Student: The target is a putative intracellular protease/amidase from Actinomycetes, with this sequence: MTDTSRALLVLTSHDDLGGVRRTGYYVGEAADPWKVFTDAGYVVDIASIAGGTPPEDGRDEDDPTQREFLADPHIAAQLADTPSLADVDPSDYDIVFFVGGHGTMWDFPTSPDVERVGRAVYEAGGVIAAVCHGPAALVNLTLTGGEPLVAGKRVASFTNSEEAAVGLTDIVPFLLADALAAKGANHVSGPDFTEHVVSDGRLVTGQNPQSAAGVARAALSAR

The starting minibinder is: REPGRYDAIAELQRNPERAERIIRRELGMSLEEFEALAKDDPAEFWRLLDEHVIAGVAELRREQ

Here is the predicted structure of the unmutated complex.
Amino acid sequence: MTDTSRALLVLTSHDDLGGVRRTGYYVGEAADPWKVFTDAGYVVDIASIAGGTPPEDGRDEDDPTQREFLADPHIAAQLADTPSLADVDPSDYDIVFFVGGHGTMWDFPTSPDVERVGRAVYEAGGVIAAVCHGPAALVNLTLTGGEPLVAGKRVASFTNSEEAAVGLTDIVPFLLADALAAKGANHVSGPDFTEHVVSDGRLVTGQNPQSAAGVARAALSAR
Amino acid sequence: REPGRYDAIAELQRNPERAERIIRRELGMSLEEFEALAKDDPAEFWRLLDEHVIAGVAELRREQ
Repeated sequence: MTDTSRALLVLTSHDDLGGVRRTGYYVGEAADPWKVFTDAGYVVDIASIAGGTPPEDGRDEDDPTQREFLADPHIAAQLADTPSLADVDPSDYDIVFFVGGHGTMWDFPTSPDVERVGRAVYEAGGVIAAVCHGPAALVNLTLTGGEPLVAGKRVASFTNSEEAAVGLTDIVPFLLADALAAKGANHVSGPDFTEHVVSDGRLVTGQNPQSAAGVARAALSAR
Repeated sequence: REPGRYDAIAELQRNPERAERIIRRELGMSLEEFEALAKDDPAEFWRLLDEHVIAGVAELRREQ
């Protein structure tokens, strides 16, 4: 067992945005936390729900952080053929970061591995972080004893107004903010497409892609 | 430098007069027509956003 701090980025494997367009993990929402965690001395690993090559969305080769992320040899090797989340040992990680992208709405909520990994990391004293649609991972995440992780906690996620602004209210399987509130979350929102990060103990969430680096920084502080 | 997708959308929301100019220049339609497209035909909305509108936002920034 090493003394090295480790973070896991969890990516969607779902590539179909309800027939409207292709989707995938939002590249900036993986790159930003990777940079924050790596600069803090963390080893950063990647898994996807299904394993293999995850679908991507929103790649921006003009963003220096995304260029560094995609060029990093450890990251590039993993993205070429990610482990499945089913194969991840959660005891390896101090932080689990659920990366956004609309695809998360189709696979994160129903993944038994999201629940297994999230529960184990949180109950071992680790941090759960999620940004944008990544909080779809939290909708059905229960702790030992059956309580939703989000019950009574302050949480941010992609908002109903942001979903409407991009024309996807009737396309996504459910409205994420509503689903989190139905599980007992105290959902807190800021202005559309503006950085908004919420910490509640070891649960750290952010509203939108603009919040990804801030969520990562707050996750480090929550350790 | 082009803005990220969601930064471009934020700029359009915050600057309706600029948004009207961008949408008319890039698409030949009113801002109201483009916004209605988000609800009425989201596939076309996303196609136009990605193929034309983000670049149009970047061009207008350079013209300041």

Tutor: All the structures and effects here come from computational predictions of the interface, not from measurements.

Student: In the first round, is I9L predicted to enhance binding?

Tutor: Yes, and it becomes the running best. Like isoleucine, the binder's Leu9 rests against target Phe193. Binder Tyr6 gains contact with target Phe158, and binder Gln13 a hydrogen bond to target Asp192, so leucine's shape may seat the first helix better.

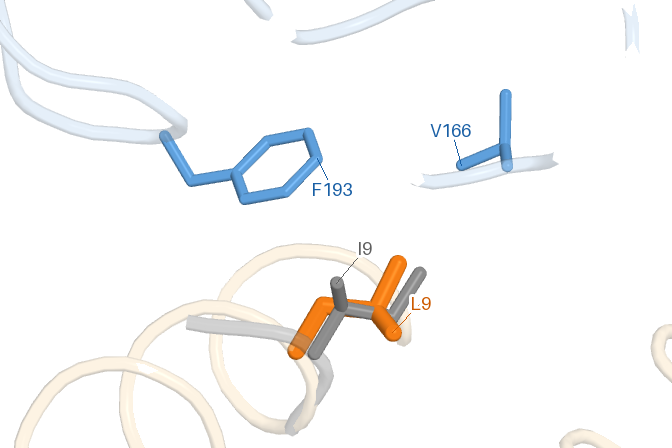
I9L beside target Val166 and Phe193, with the old side chain gray, the new one orange and target residues blue. The close-ups each come from a single predicted structure, whose polar contacts are dashed; some don't hold up in repeat predictions, and the text doesn't count them.

Student: Would you expect F45Y/W46R to loosen the binder's hold?

Tutor: Yes, the predicted hold is far looser. In the binder's fourth helix, Phe45 touches target Val166, while Trp46 lies against target Arg21, Val166 and Leu168 and hydrogen-bonds to Val166's backbone. Both replacements leave Val166, hydrogen-bonding instead to the target backbone at Ala165 and Gly167. Those bonds probably cannot repay the lost nonpolar contact.

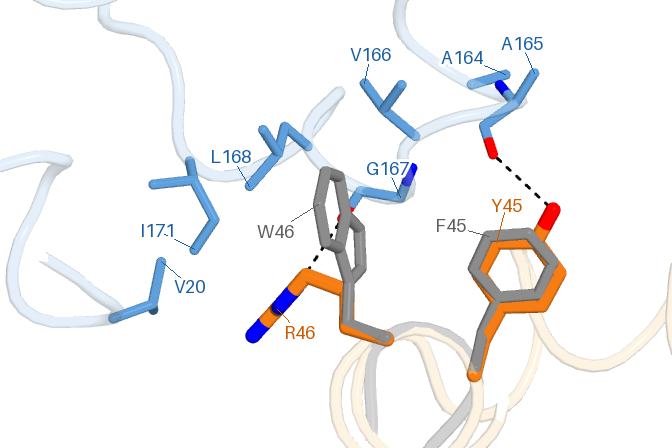
F45Y/W46R near target Ala165, Val166, Gly167 and Leu168, with the old binder laid onto the new pose.

Student: Is R47A modelled to bind more tightly than the running best?

Tutor: No, predicted binding is essentially unchanged, so it is not kept. Neither arginine nor alanine at binder position 47 makes steady contact with the target.

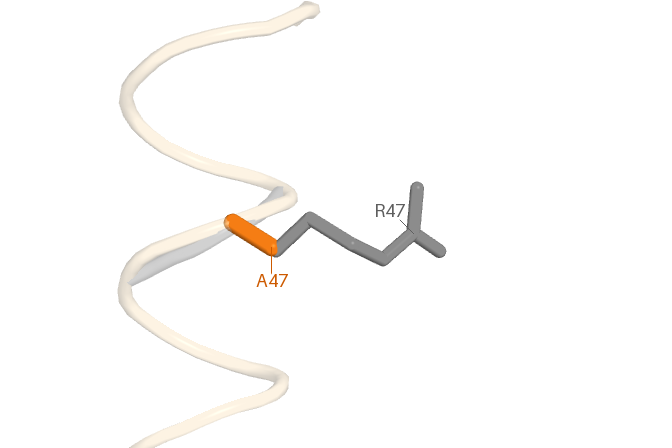
R47A, with no target residue close enough to draw.

Student: Does E2Y/W46R come out tighter or looser?

Tutor: Far looser in the prediction, which finds no reliable placement for the binder. Binder Glu2, a loop residue whose backbone hydrogen-bonds to target Asp62, is replaced along with Trp46, so this round cannot separate their effects.

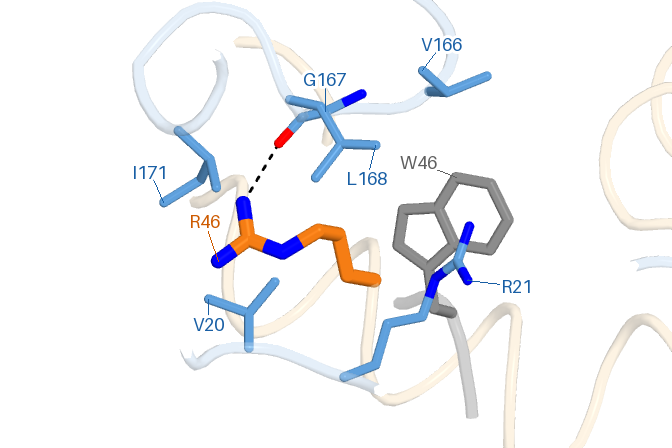
W46R near target Arg21, Val166 and Leu168.

Student: Is E2Y/F45Y expected to enhance binding?

Tutor: No, it reduces predicted binding. Binder Tyr2 leans on target Asp62 in place of the hydrogen bond. Binder Tyr45 still touches target Val166 and adds a hydrogen bond to Ala165's backbone. Burying a hydroxyl may cost more than that bond returns, though either change could be responsible.

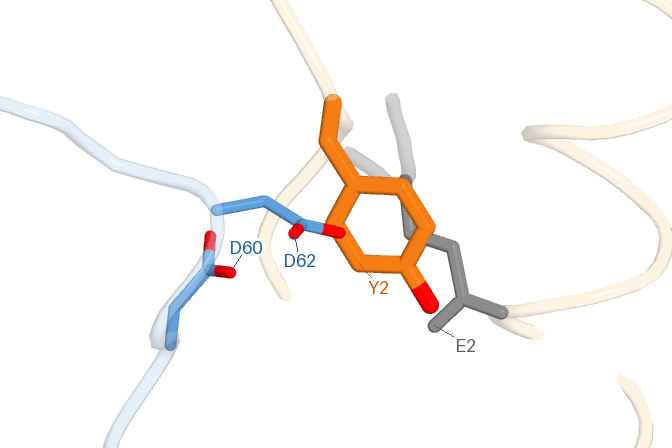
E2Y beside target Asp60 and Asp62.

Student: Would F45Y/I54N loosen the hold?

Tutor: Yes, the computed hold is much weaker. Binder Tyr45 makes the same contacts as last round, and position 54 stays off the target, but the salt bridge from binder Asp50 to target Arg21 disappears. A polar asparagine might also unsettle the binder's own fold.

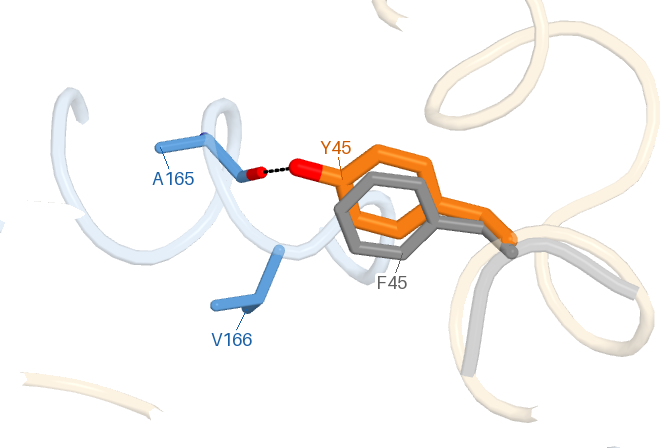
F45Y beside target Ala165 and Val166.

Student: Does W46R/R47A bind more tightly in the model?

Tutor: No, predicted binding is far weaker, with no dependable pose. Since R47A alone made little difference, suspicion falls on losing the binder's tryptophan.

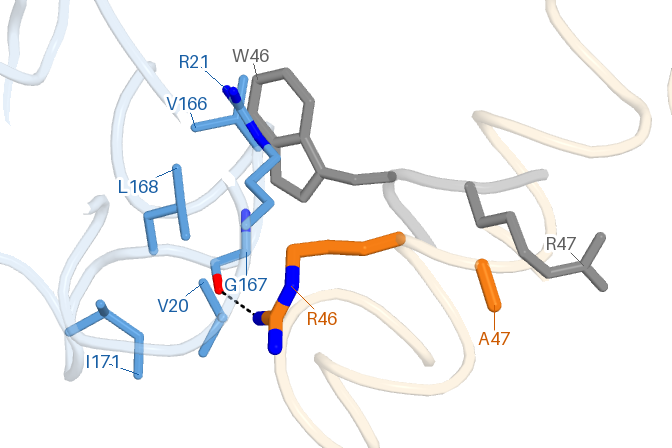
W46R/R47A near target Arg21, Val166 and Leu168.

Student: Which way does Y6T/W46V move binding?

Tutor: It is predicted to be far looser, and the binder's position is uncertain. Binder Tyr6 normally nestles among target Tyr26, Phe158, Phe193 and Pro209, with a backbone hydrogen bond to Gln210. Threonine and valine are probably too small to replace the aromatic rings, but their costs cannot be separated.

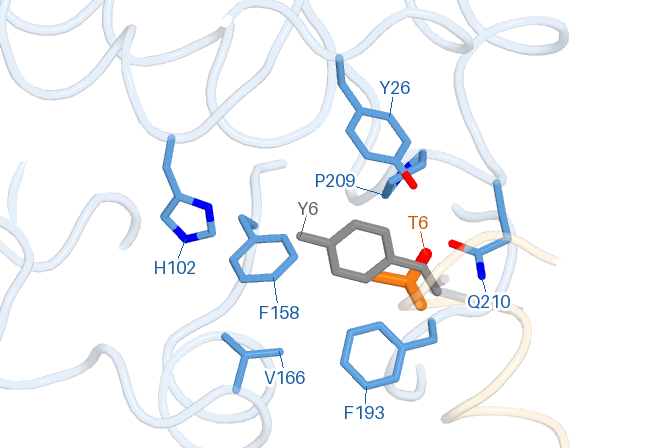
Y6T near target Tyr26, Phe158, Phe193 and Pro209, with the variant laid onto the earlier design's pose.

Student: Does the prediction have A10G/I54V enhancing binding?

Tutor: Yes, and both changes join I9L in the running best. Binder position 10 only grazes target Phe193 before and after, position 54 has no steady target contact, and binder Glu2 loses its hydrogen bond. The contacts do not explain the gain, and neither change can claim it alone.

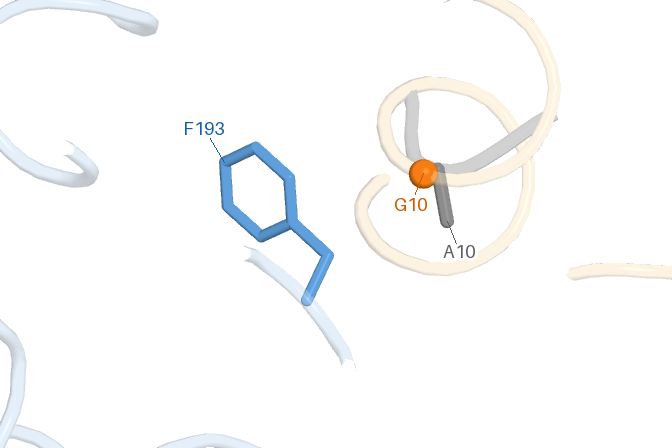
A10G beside target Phe193.

Student: Would you expect W46R by itself to loosen the hold?

Tutor: Yes, the modelled hold is far looser, and no trustworthy pose emerges. This change alone is therefore enough. Tryptophan's broad ring presumably suits target Val166 and Leu168, whereas arginine brings a positive charge near target Arg21.

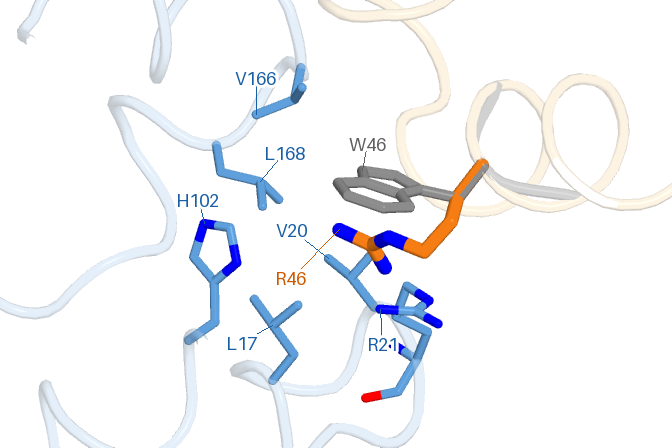
W46R near target Arg21, Val166 and Leu168, with the variant laid onto the earlier design's pose.

Student: On this running best, is E2Y/W46R predicted to bind more tightly?

Tutor: No, far more weakly, again without a settled pose. Binder Glu2 now only brushes target Asp60 and Asp62, and tyrosine there does not make up for losing Trp46.

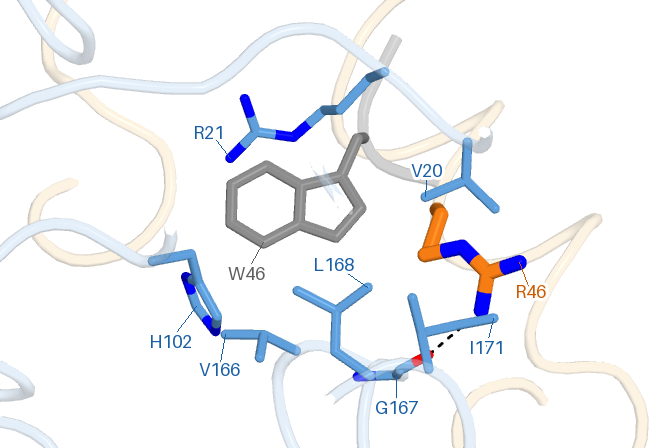
W46R near target Arg21, His102, Val166 and Leu168.

Student: Is L27F/F45Y tighter or looser?

Tutor: Much looser, by prediction. Position 27, in the binder's second helix, stays clear of the target, while Tyr45 again touches target Val166 and bonds to Ala165's backbone. Every variant with Tyr45 has fared worse, which casts doubt on the hydroxyl, but each carries another change.

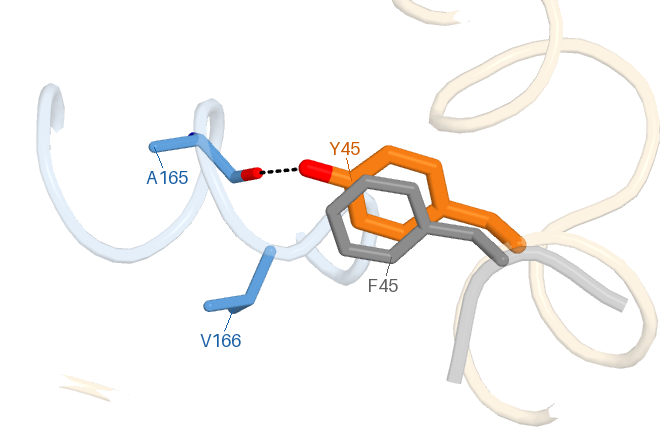
F45Y next to target Ala165 and Val166.

Student: Is G10R expected to enhance binding?

Tutor: No, it sharply reduces predicted binding. Where glycine hardly reaches the target, binder Arg10 presses on target Phe193 and Thr194 and hydrogen-bonds to Phe193's backbone. However, binder Pro42 and Ala43 lose target Val20. The long side chain may lever the fourth helix out of place.

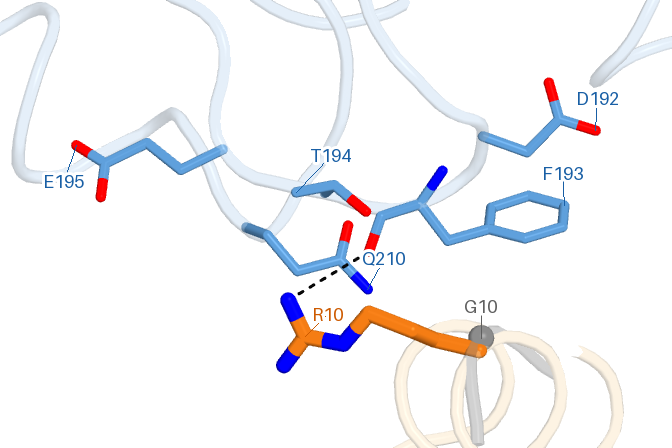
G10R near target Asp192, Phe193 and Thr194.

Student: Would G56A loosen the hold?

Tutor: No, the predicted hold is about the same, and the change is not kept. Alanine generally suits helices, but neither residue at this spot in the binder's fourth helix steadily touches the target.

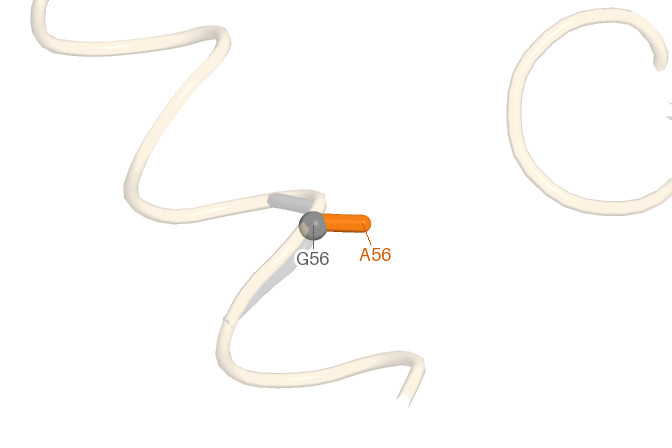
G56A, with no target residue near enough to show.

Student: Does E2Y/R5W bind more tightly than the running best in the model?

Tutor: No, predicted binding is far weaker. Binder Arg5 forms a salt bridge with target Asp57, despite lying near the like-charged target Arg21. Trp5 trades that for a hydrogen bond and contacts target Tyr26, His102 and Val166, while binder Tyr2 stays peripheral. The pose shifts, and binder Tyr6 and Gln13 lose their bonds to target Gln210 and Asp192, which may outweigh the new contacts.

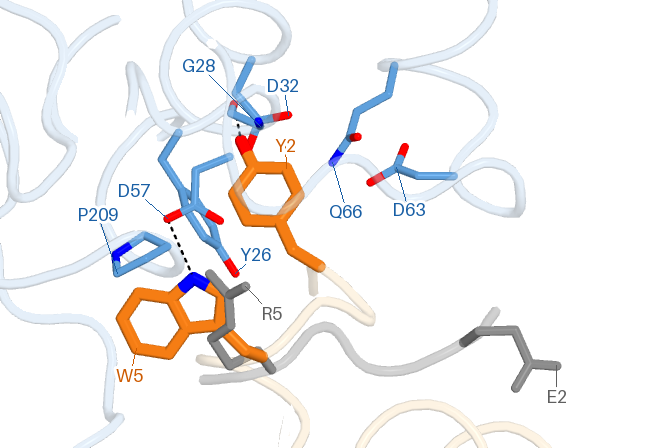
E2Y/R5W near target Tyr26, Asp57 and Asp63.

Student: Does R21A, at the binder's own Arg21, tighten or loosen binding?

Tutor: Neither; it is predicted to bind about as well and is not kept. This second-helix position has no lasting target contact with either side chain.

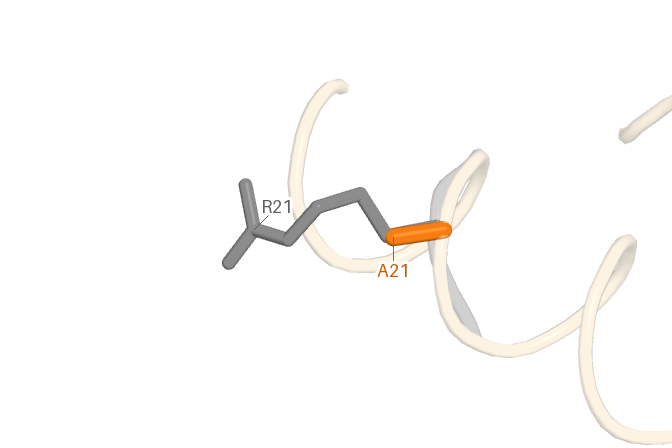
Binder R21A, with no target residue within drawing range.

Student: Is R5W/W46R predicted to enhance binding?

Tutor: No, it greatly reduces predicted binding. Binder Trp5 reaches target Arg21, Val166 and Leu168, formerly Trp46's partners, while binder Arg46 sits by target Val20 and Leu168. The pose shifts, and binder Tyr6 loses target Phe193 and Gln210. A tryptophan arriving from elsewhere apparently cannot substitute for Trp46.

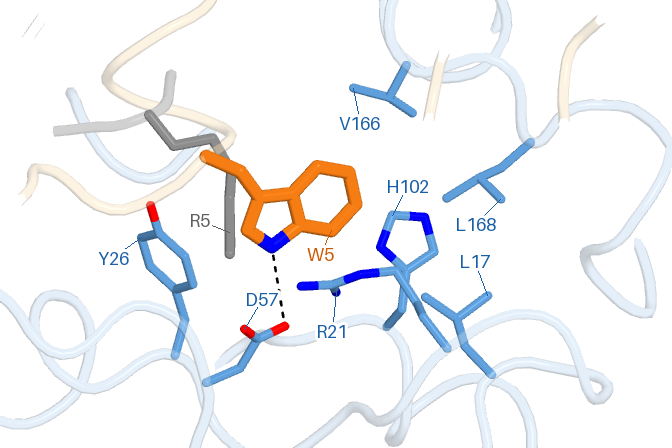
R5W near target Arg21, Tyr26, Asp57, Val166 and Leu168.

Student: Which design is best overall?

Tutor: I9L/A10G/I54V, which has a confidently modelled interface and is predicted to bind far better than the start: REPGRYDALGELQRNPERAERIIRRELGMSLEEFEALAKDDPAEFWRLLDEHVVAGVAELRREQ

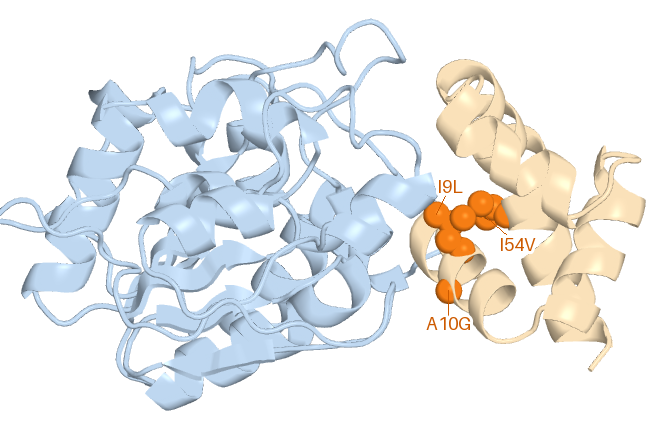
The final complex, with the target pale blue, the binder pale orange and side chains that differ from the start as orange spheres.

Student: What does this target want from a binder?

Tutor: The predictions favor aromatic and nonpolar side chains on two helices. In the fourth, the clearest case is Trp46 against target Arg21, Val166 and Leu168, with Phe45 probably best left without a hydroxyl. In the first, they favor leucine at 9 against target Phe193 and a small residue at 10. Tyr6 fills the neighboring aromatic patch, though it is never changed alone.

The favored pose also pairs binder Arg5 with target Asp57 and binder Asp50 with target Arg21, while binder Asp7 and Gln13 hydrogen-bond to target Gln210 and Asp192. The predictions argue against arginine at 10 or 46 and, less directly, tryptophan at 5. New contacts seem to help little when they displace the ones that seat both helices.